The target was a YhcH/YjgK/YiaL family protein from Eggerthellaceae, possibly a single domain of it: READLARRPLGRADIDGDEVFANVQEYDTVPAGQKQMEAHRRYYDVQYVVEGEEVLQYAPLAGLAPSGEFDEEADFGLFATPLAPSSIVLRAGEMAVLAPEDAHKPGCAVGEPGRVRKIVVKVRA

Its site spanned several strands and neighbouring loops, mixing charged and nonpolar side chains. The starting binder was a nanobody, numbered here sequentially rather than by an antibody scheme: QVQLVESGGGLVQAGGSLRLSCAASGSISNINLMGWYRQAPGKQRELVATISDGGSTKYADSVKGRFTISRDNAKNTVYLQMNSLKPEDTAVYYCRHVVFANGSLEPYWGQGTQVTVSS

Predicted complex (target, then binder):
Amino acid sequence: READLARRPLGRADIDGDEVFANVQEYDTVPAGQKQMEAHRRYYDVQYVVEGEEVLQYAPLAGLAPSGEFDEEADFGLFATPLAPSSIVLRAGEMAVLAPEDAHKPGCAVGEPGRVRKIVVKVRA
Amino acid sequence: QVQLVESGGGLVQAGGSLRLSCAASGSISNINLMGWYRQAPGKQRELVATISDGGSTKYADSVKGRFTISRDNAKNTVYLQMNSLKPEDTAVYYCRHVVFANGSLEPYWGQGTQVTVSS
């Protein structure tokens, strides 16, 4: 397995400047009801779980109610969770690819909150 | 929880300089964006400068060439060097960090620091 991924420093690592870069993250998951959907306009997300597990909720962005203004500088918007979003469990070694048209809610607990180490690769859309 | 604390504001004569800093405290693993905004009395809050986690910067046109934003990722701190200050720079300056928390982006604001530029 990729032992190097488990030991990478937290934070951003450039692959090709702002065209392709990675964010190495660690956090505790929380119940899905405590979070909102988010979306990005300028990048695809490749969300790869290194250790632990989480639920990723997602829905088409079109038609979701925004929870505020889109943040152009940080490239994100927040949106209300629709009544019945799609859900998948991502475990170590698994990944999801999210396009700008995909609203998503990562970091949701699988049952009890747990620790997750994740790498998010941003690829310019 | 993340707390942001600004410092470095004050009263300065036109043409002078100030350096603002804003330190983030709490359990933080990564900060996507750090930035400075300002609000003059009776006006809307406006962007002054931002710096991404990759080092890319943006500035409002009104401050380009006079203000410089920088960040120290090890200290979770953003700085704003403000040179050649003008009376129209008078405002409350707010720092803003966009933080990854629990896998999601969350914005945090500081309480603001007053900058007053006398003519």
């Amino acid at each position: 397995r990729e032992a190097d991924l488990a030991r990478r420093p937290l934070g951003r690592a450039d692959i090709d400047g702002d065209e392709v870069f990675a964010n190495v993250q660690e956090y505790d998951t929380v119940p899905a009801g405590q979070k909102q959907m988010e979306a990005h306009r300028r990048y695809y997300d490749v969300q790869y779980v290194v250790e632990g597990e989480e639920v990723l909720q997602y829905a088409p962005l079109a038609g979701l109610a925004p929870s505020g203004e889109f943040d152009e500088e940080a490239d994100f918007g927040l949106f209300a969770t629709p009544l019945a979003p799609s859900s998948i469990v991502l475990r170590a070694g698994e990944m999801a690819v999210l396009a700008p048209e995909d609203a998503h809610k990562p970091g949701c607990a699988v049952g009890e909150p747990g620790r997750v180490r994740k790498i998010v690769v941003k690829v310019r859309a | 929880q993340v707390q942001l604390v600004e410092s470095g504001g004050g009263l300065v004569q036109a043409g002078g300089s100030l350096r603002l800093s804003c330190a983030a405290s709490g359990s933080i693993s990564n900060i996507n964006l750090m930035g400075w905004y300002r609000q003059a009395p009776g006006k809307q809050r406006e962007l002054v400068a931002t710096i991404s986690d990759g080092g890319s910067t943006k500035y409002a046109d009104s401050v380009k060439g006079r203000f410089t934003i920088s960040r120290d990722n090890a200290k979770n701190t953003v700085y704003l060097q403000m040179n050649s200050l003008k009376p129209e720079d008078t405002a409350v300056y707010y720092c803003r960090h966009v933080v990854f928390a629990n896998g999601s982006l969350e914005p945090y604001w500081g309480q603001g620091t007053q900058v007053t530029v006398s003519s």

Initially, CDR1 lay against target E73 and A74, CDR2 reached target R12, D18 and E73, and CDR3 covered a surface including target Q25, K35, E38, D71 and F76. Each trial mutated the template, meaning the best design so far. All structures and binding effects were computed, not measured.

Trial 1 made G103K in CDR3, where the glycine grazed target Y27, K35, P106 and K118. Predicted binding was severely impaired. The variant could not be placed reliably, perhaps because lysine needed more room than this spot offered.

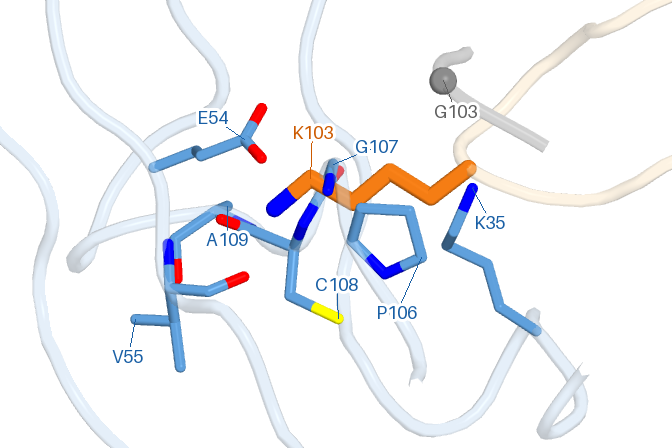
G103K overlaid on the template's pose near target K35, P106 and G107, with the old residue gray, the new orange and the target's blue. In every panel, a dashed line is a polar contact in that particular model; some don't hold up in repeat predictions, and the text doesn't count them.

Trial 2 combined D53Y/G54M/S104R. In CDR2, D53 formed a salt bridge with target R12, which G54 brushed; in CDR3, S104 hydrogen-bonded to target K35. With these mutations in place, computed binding fell sharply, and no dependable pose emerged. Losing the bridge or bringing arginine near lysine could have hurt, but neither was isolated.

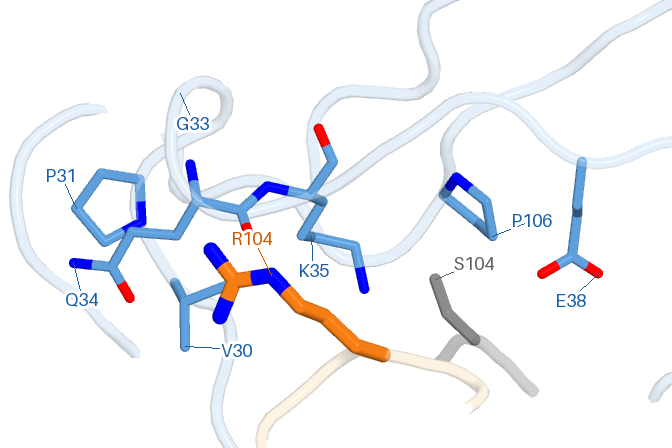
S104R overlaid on the template's pose near target K35, E38 and P106.

Trial 3 tested S52L in CDR2, where serine lightly touched target R12. The modelled hold became tighter, and S52L joined the template. Leucine only skimmed target E73, while binder P107 gained packing against target L78. Binder D53 and S56 lost their links to target R12 and D18, respectively, so the contacts did not readily explain the gain.

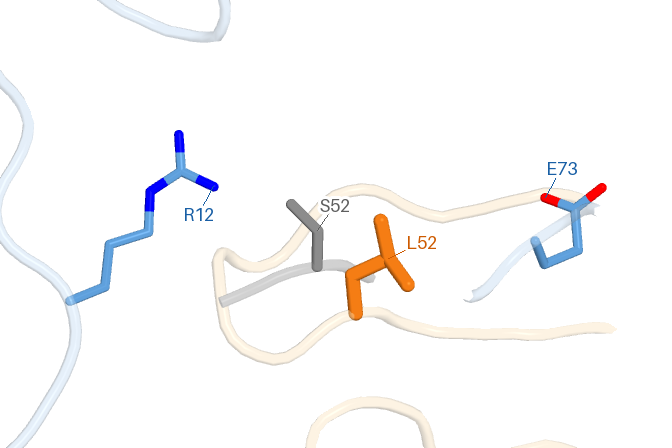
S52L with target R12 and E73.

Trial 4 introduced L33K in CDR1, replacing a leucine that rested against target E73 and A74. The variant was predicted to bind much like the template and was not kept. Lysine formed salt bridges with target D71 and E73, and binder T50 hydrogen-bonded to that glutamate, but binder K58 lost its bridge to it. The gains and losses may have cancelled.

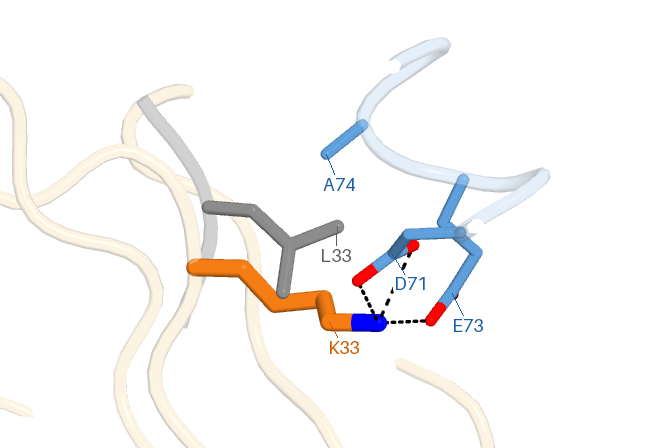
L33K with target D71, E73 and A74.

Trial 5 made R96L in CDR3, where arginine formed a salt bridge with target D71. The prediction marked it as strongly affinity-reducing. No trustworthy pose remained, suggesting that the charge pair, which leucine could not supply, anchored the loop.

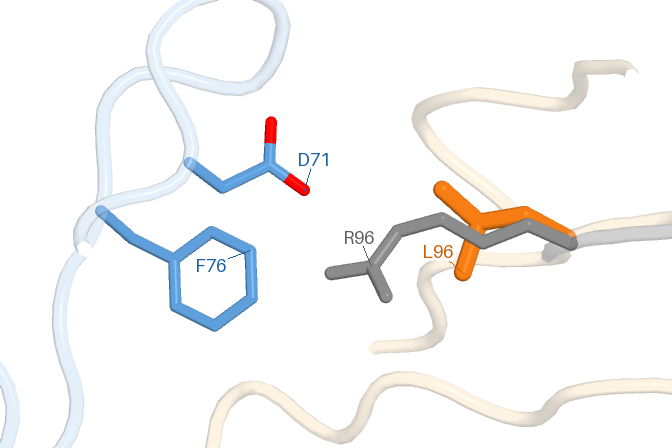
R96L overlaid on the template's pose near target D71 and F76.

Trial 6 tested N102W in CDR3. Asparagine hydrogen-bonded to the backbone of target D28, leaned on target V30 and bonded through its own backbone to target K35. Binding-wise, the modelled variant was badly impaired. Tryptophan kept the latter contacts but merely pressed against target D28, so bulk apparently could not replace that hydrogen bond.

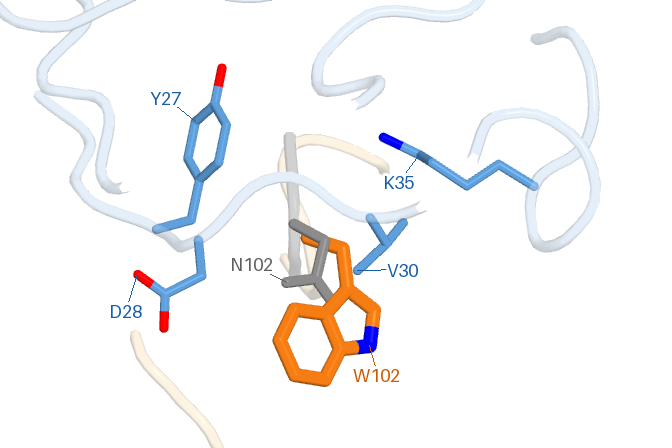
N102W with target Y27, D28, V30 and K35.

Trial 7 introduced P107W in CDR3, where proline sat against target F76 and L78. With tryptophan in place, predicted binding dropped steeply. The pose was uncertain; proline's compact ring probably both fitted this nonpolar patch and constrained the loop.

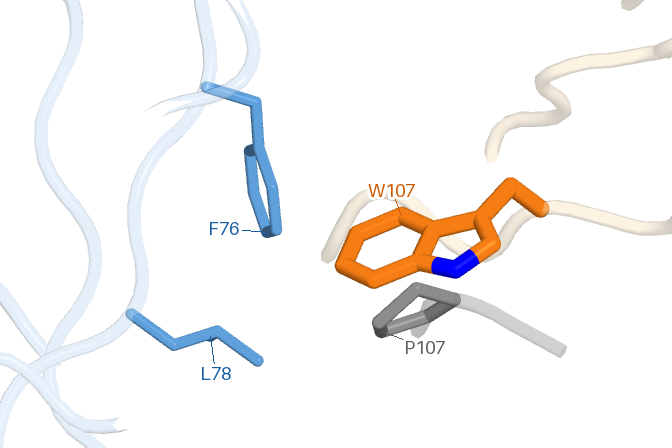
P107W with target F76 and L78.

Trial 8 combined N30S/G54N/S104G, spanning the CDRs. N30 and G54 had no persistent target contacts, while S104 hydrogen-bonded to target K35. The computed effect was a tighter hold, and all three entered the template. N54 lay against target R12 and hydrogen-bonded to target D18; S30 grazed target G11, and G104 skimmed target K35, E38 and P106. Binder S29 engaged target Q25 and the E26 backbone, and binder D53 regained target R12, though binder F100 left target Y27. The new hydrogen bonds plausibly helped, but no mutation could be credited alone.

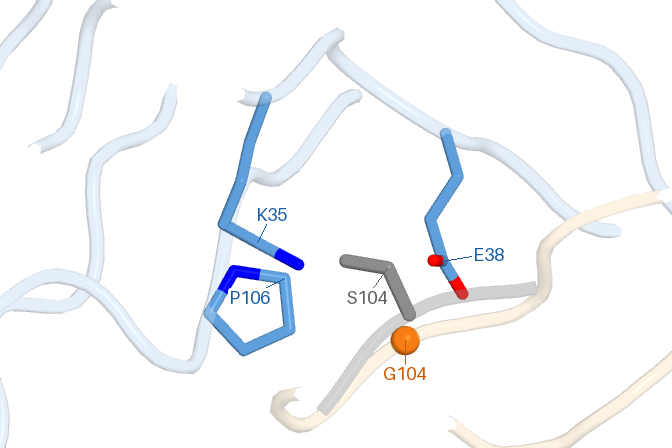
S104G with target K35, E38 and P106.

Trial 9 made N54F, replacing the asparagine that contacted target R12 and D18. The swap gave a weaker predicted binder. Phenylalanine still met target R12 but could not hydrogen-bond to target D18, and binder D53 lost its salt bridge. This charged patch seemed to prefer a polar partner.

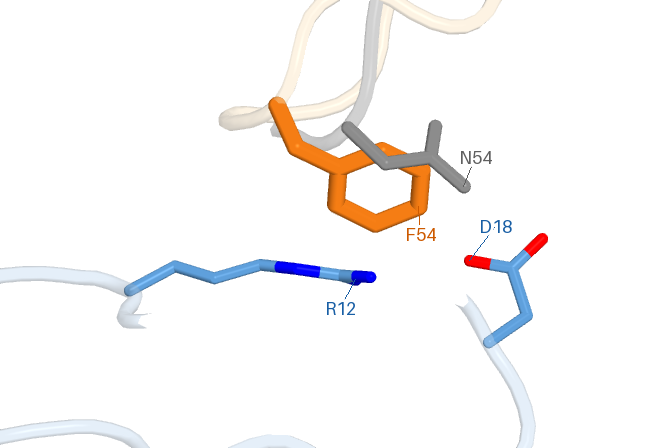
N54F with target R12 and D18.

Trial 10 combined T50Y/G103W/P107S. T50 in CDR2 brushed target E73, the G103 backbone now hydrogen-bonded to target K118, and P107 rested on target F76 and L78. The combination was computed to be heavily affinity-reducing, with no reliable placement. Crowding at binder position 103 was one possible cause, inseparable from the other mutations.

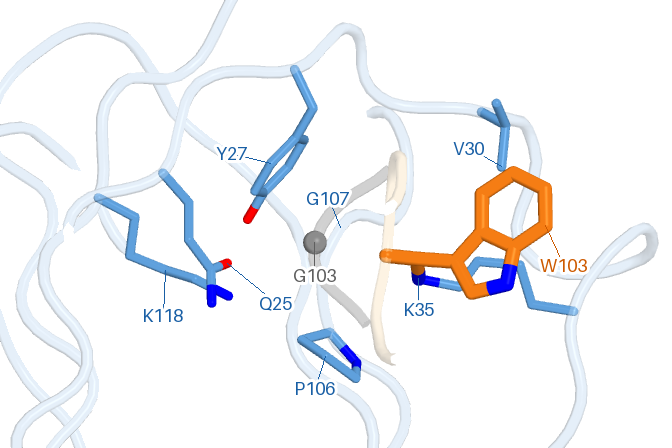
G103W with target Y27, K35, P106 and K118.

Trial 11 tested L105N in CDR3, where leucine lay against target F76 and its backbone hydrogen-bonded to target E38. Modelled binding was impaired. Asparagine kept both contacts and added a hydrogen bond to that glutamate, but among other shifts, binder G103 lost its bond to target K118. The extra polar contact probably could not repay losing a hydrophobic partner for the aromatic ring.

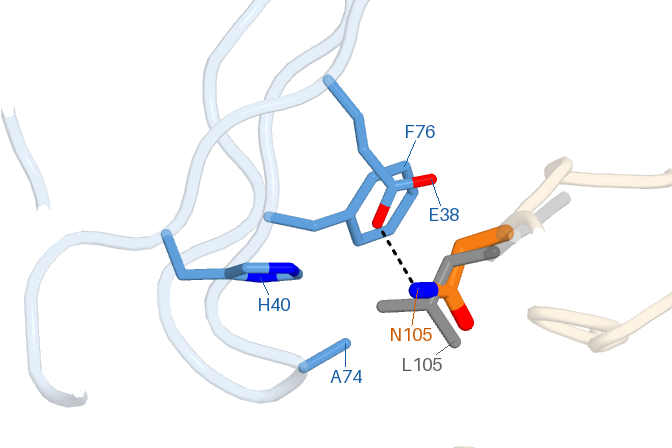
L105N with target E38, H40, A74 and F76.

Trial 12 made N54K, again replacing the asparagine beside target R12 and D18. With lysine in place, expected binding fell. It formed a salt bridge with target D14 but gave up the bond to target D18 and brought positive charge against target R12. Repulsion may have compounded the loss it shared with phenylalanine.

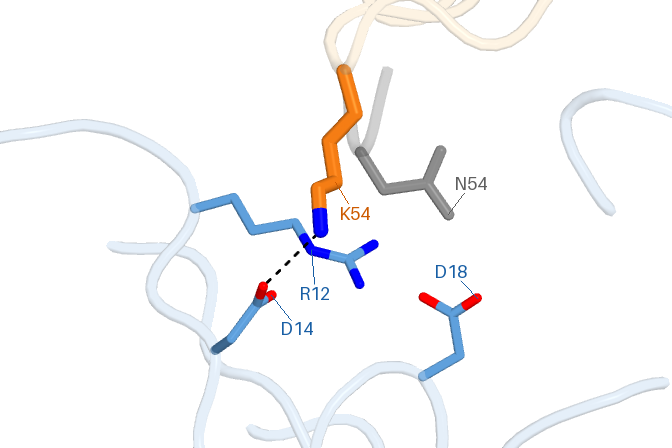
N54K with target R12, D14 and D18.

Trial 13 introduced G103L at the glycine whose backbone bonded to target K118. The predicted hold became far looser, and no pose was convincing. Since uncharged leucine fared like lysine, size or backbone geometry seemed likelier causes than charge.

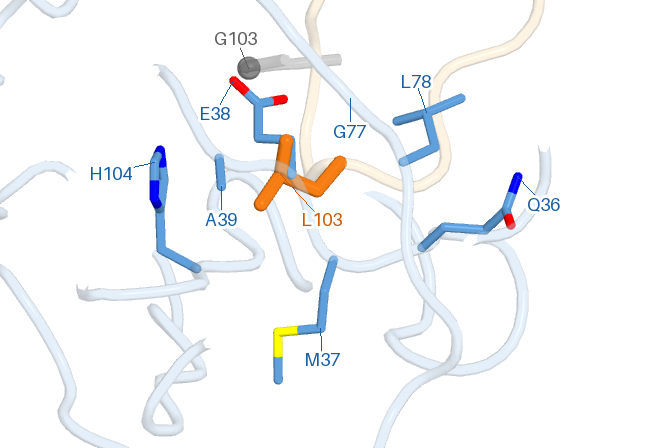
G103L overlaid on the template's pose near target M37, E38 and L78.

Trial 14 tested G104D in CDR3, where glycine lightly touched target K35, E38 and P106. The nanobody ended up a weaker binder in the model. Aspartate pressed on target P106 but sat near the like-charged target E38. Repulsion possibly shifted the loop, as binder N102 lost its packing against target V30 and binder G103 its bond to target K118.

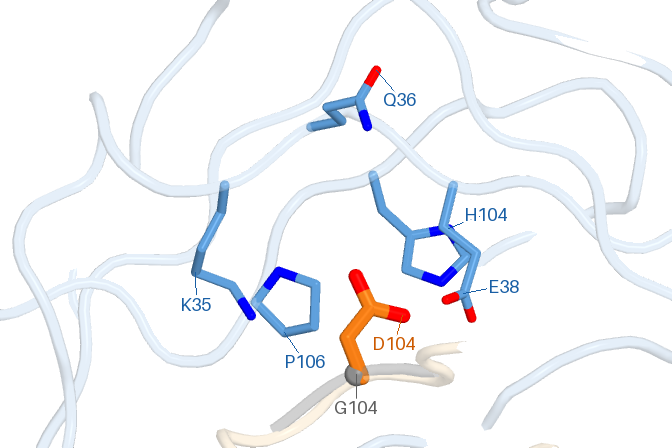
G104D with target K35, E38 and P106.

Trial 15 made N32L in CDR1, where asparagine grazed target A74. It was predicted to be affinity-enhancing and joined the template. Leucine settled against that alanine with no other contacts changing, so better nonpolar packing was the likely reason.

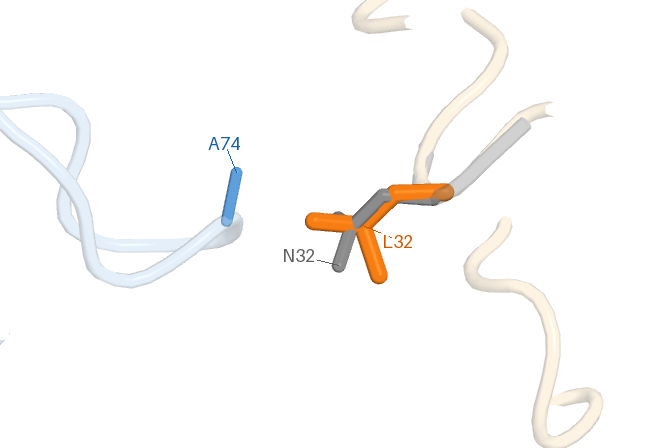
N32L with target A74.

Trial 16 introduced G103E, again at the glycine bonded to target K118. Computed binding was greatly impaired. The backbone bonded to target K35 instead, and binder S29, K58 and F100 lost packing contacts. Even a charge complementary to the nearby lysines apparently could not offset disturbing this turn.

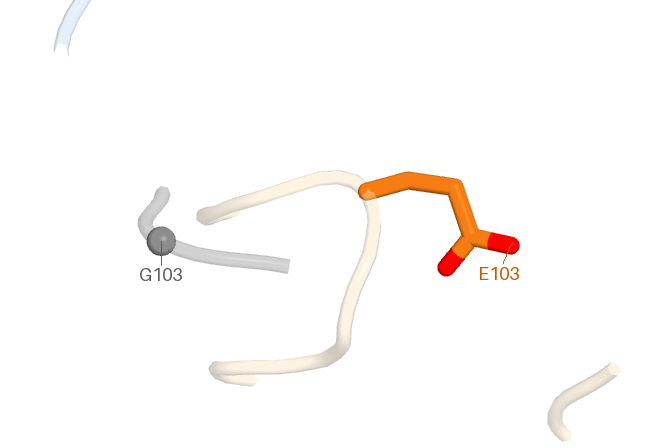
G103E, with the earlier binder overlaid on the new pose.

Trial 17 tested A101V in CDR3, where alanine skimmed target K35. With valine in place, predicted binding stayed about level, and the template was retained. Valine likewise only brushed that lysine, suggesting little for extra bulk to engage, while binder P107 lost its packing against target L78.

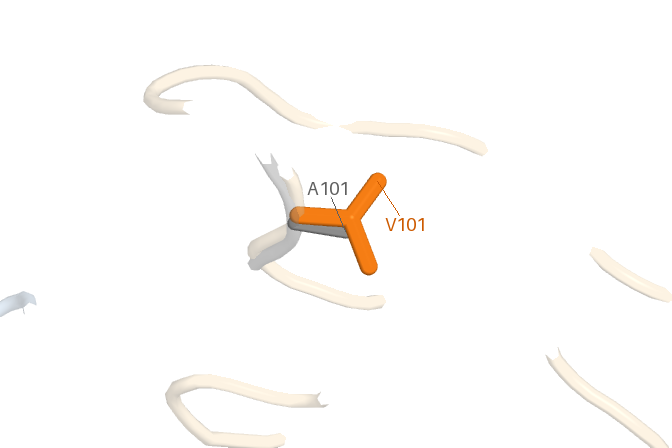
A close-up of A101V.

The best design came from trial 15, carried N30S/N32L/S52L/G54N/S104G, and was predicted to bind far better than the start, with a confidently modelled interface: QVQLVESGGGLVQAGGSLRLSCAASGSISSILLMGWYRQAPGKQRELVATILDNGSTKYADSVKGRFTISRDNAKNTVYLQMNSLKPEDTAVYYCRHVVFANGGLEPYWGQGTQVTVSS

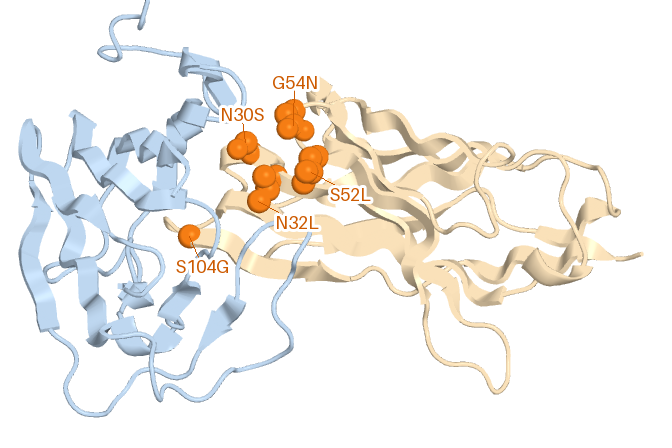
The whole final complex, with the target pale blue, the binder pale orange and side chains differing from the start as orange spheres.

Overall, the predictions favored a CDR3 with arginine at 96 opposite target D71, asparagine at 102 for the target D28 backbone, and glycine at 103 beside target K118. Nonpolar V98, L105 and P107 gathered around target F76, while F100 covered target N23 and Q25, though V98 and F100 were never varied. Elsewhere they favored leucine at 32 against target A74, a neutral hydrogen-bonding residue at 54 between target R12 and D18, and, for unclear reasons, leucine at 52. Binder D53 and K58 supplied opposite charges for target R12 and E73, while S30 and G104 earned their places only in combination. Binder positions 33 and 101 tolerated the mutations tried. The predictions argued against any side chain at 103, large aromatics at 102 or 107, removing the charge at 96, a polar replacement at 105, phenylalanine or lysine at 54, and negative charge at 104.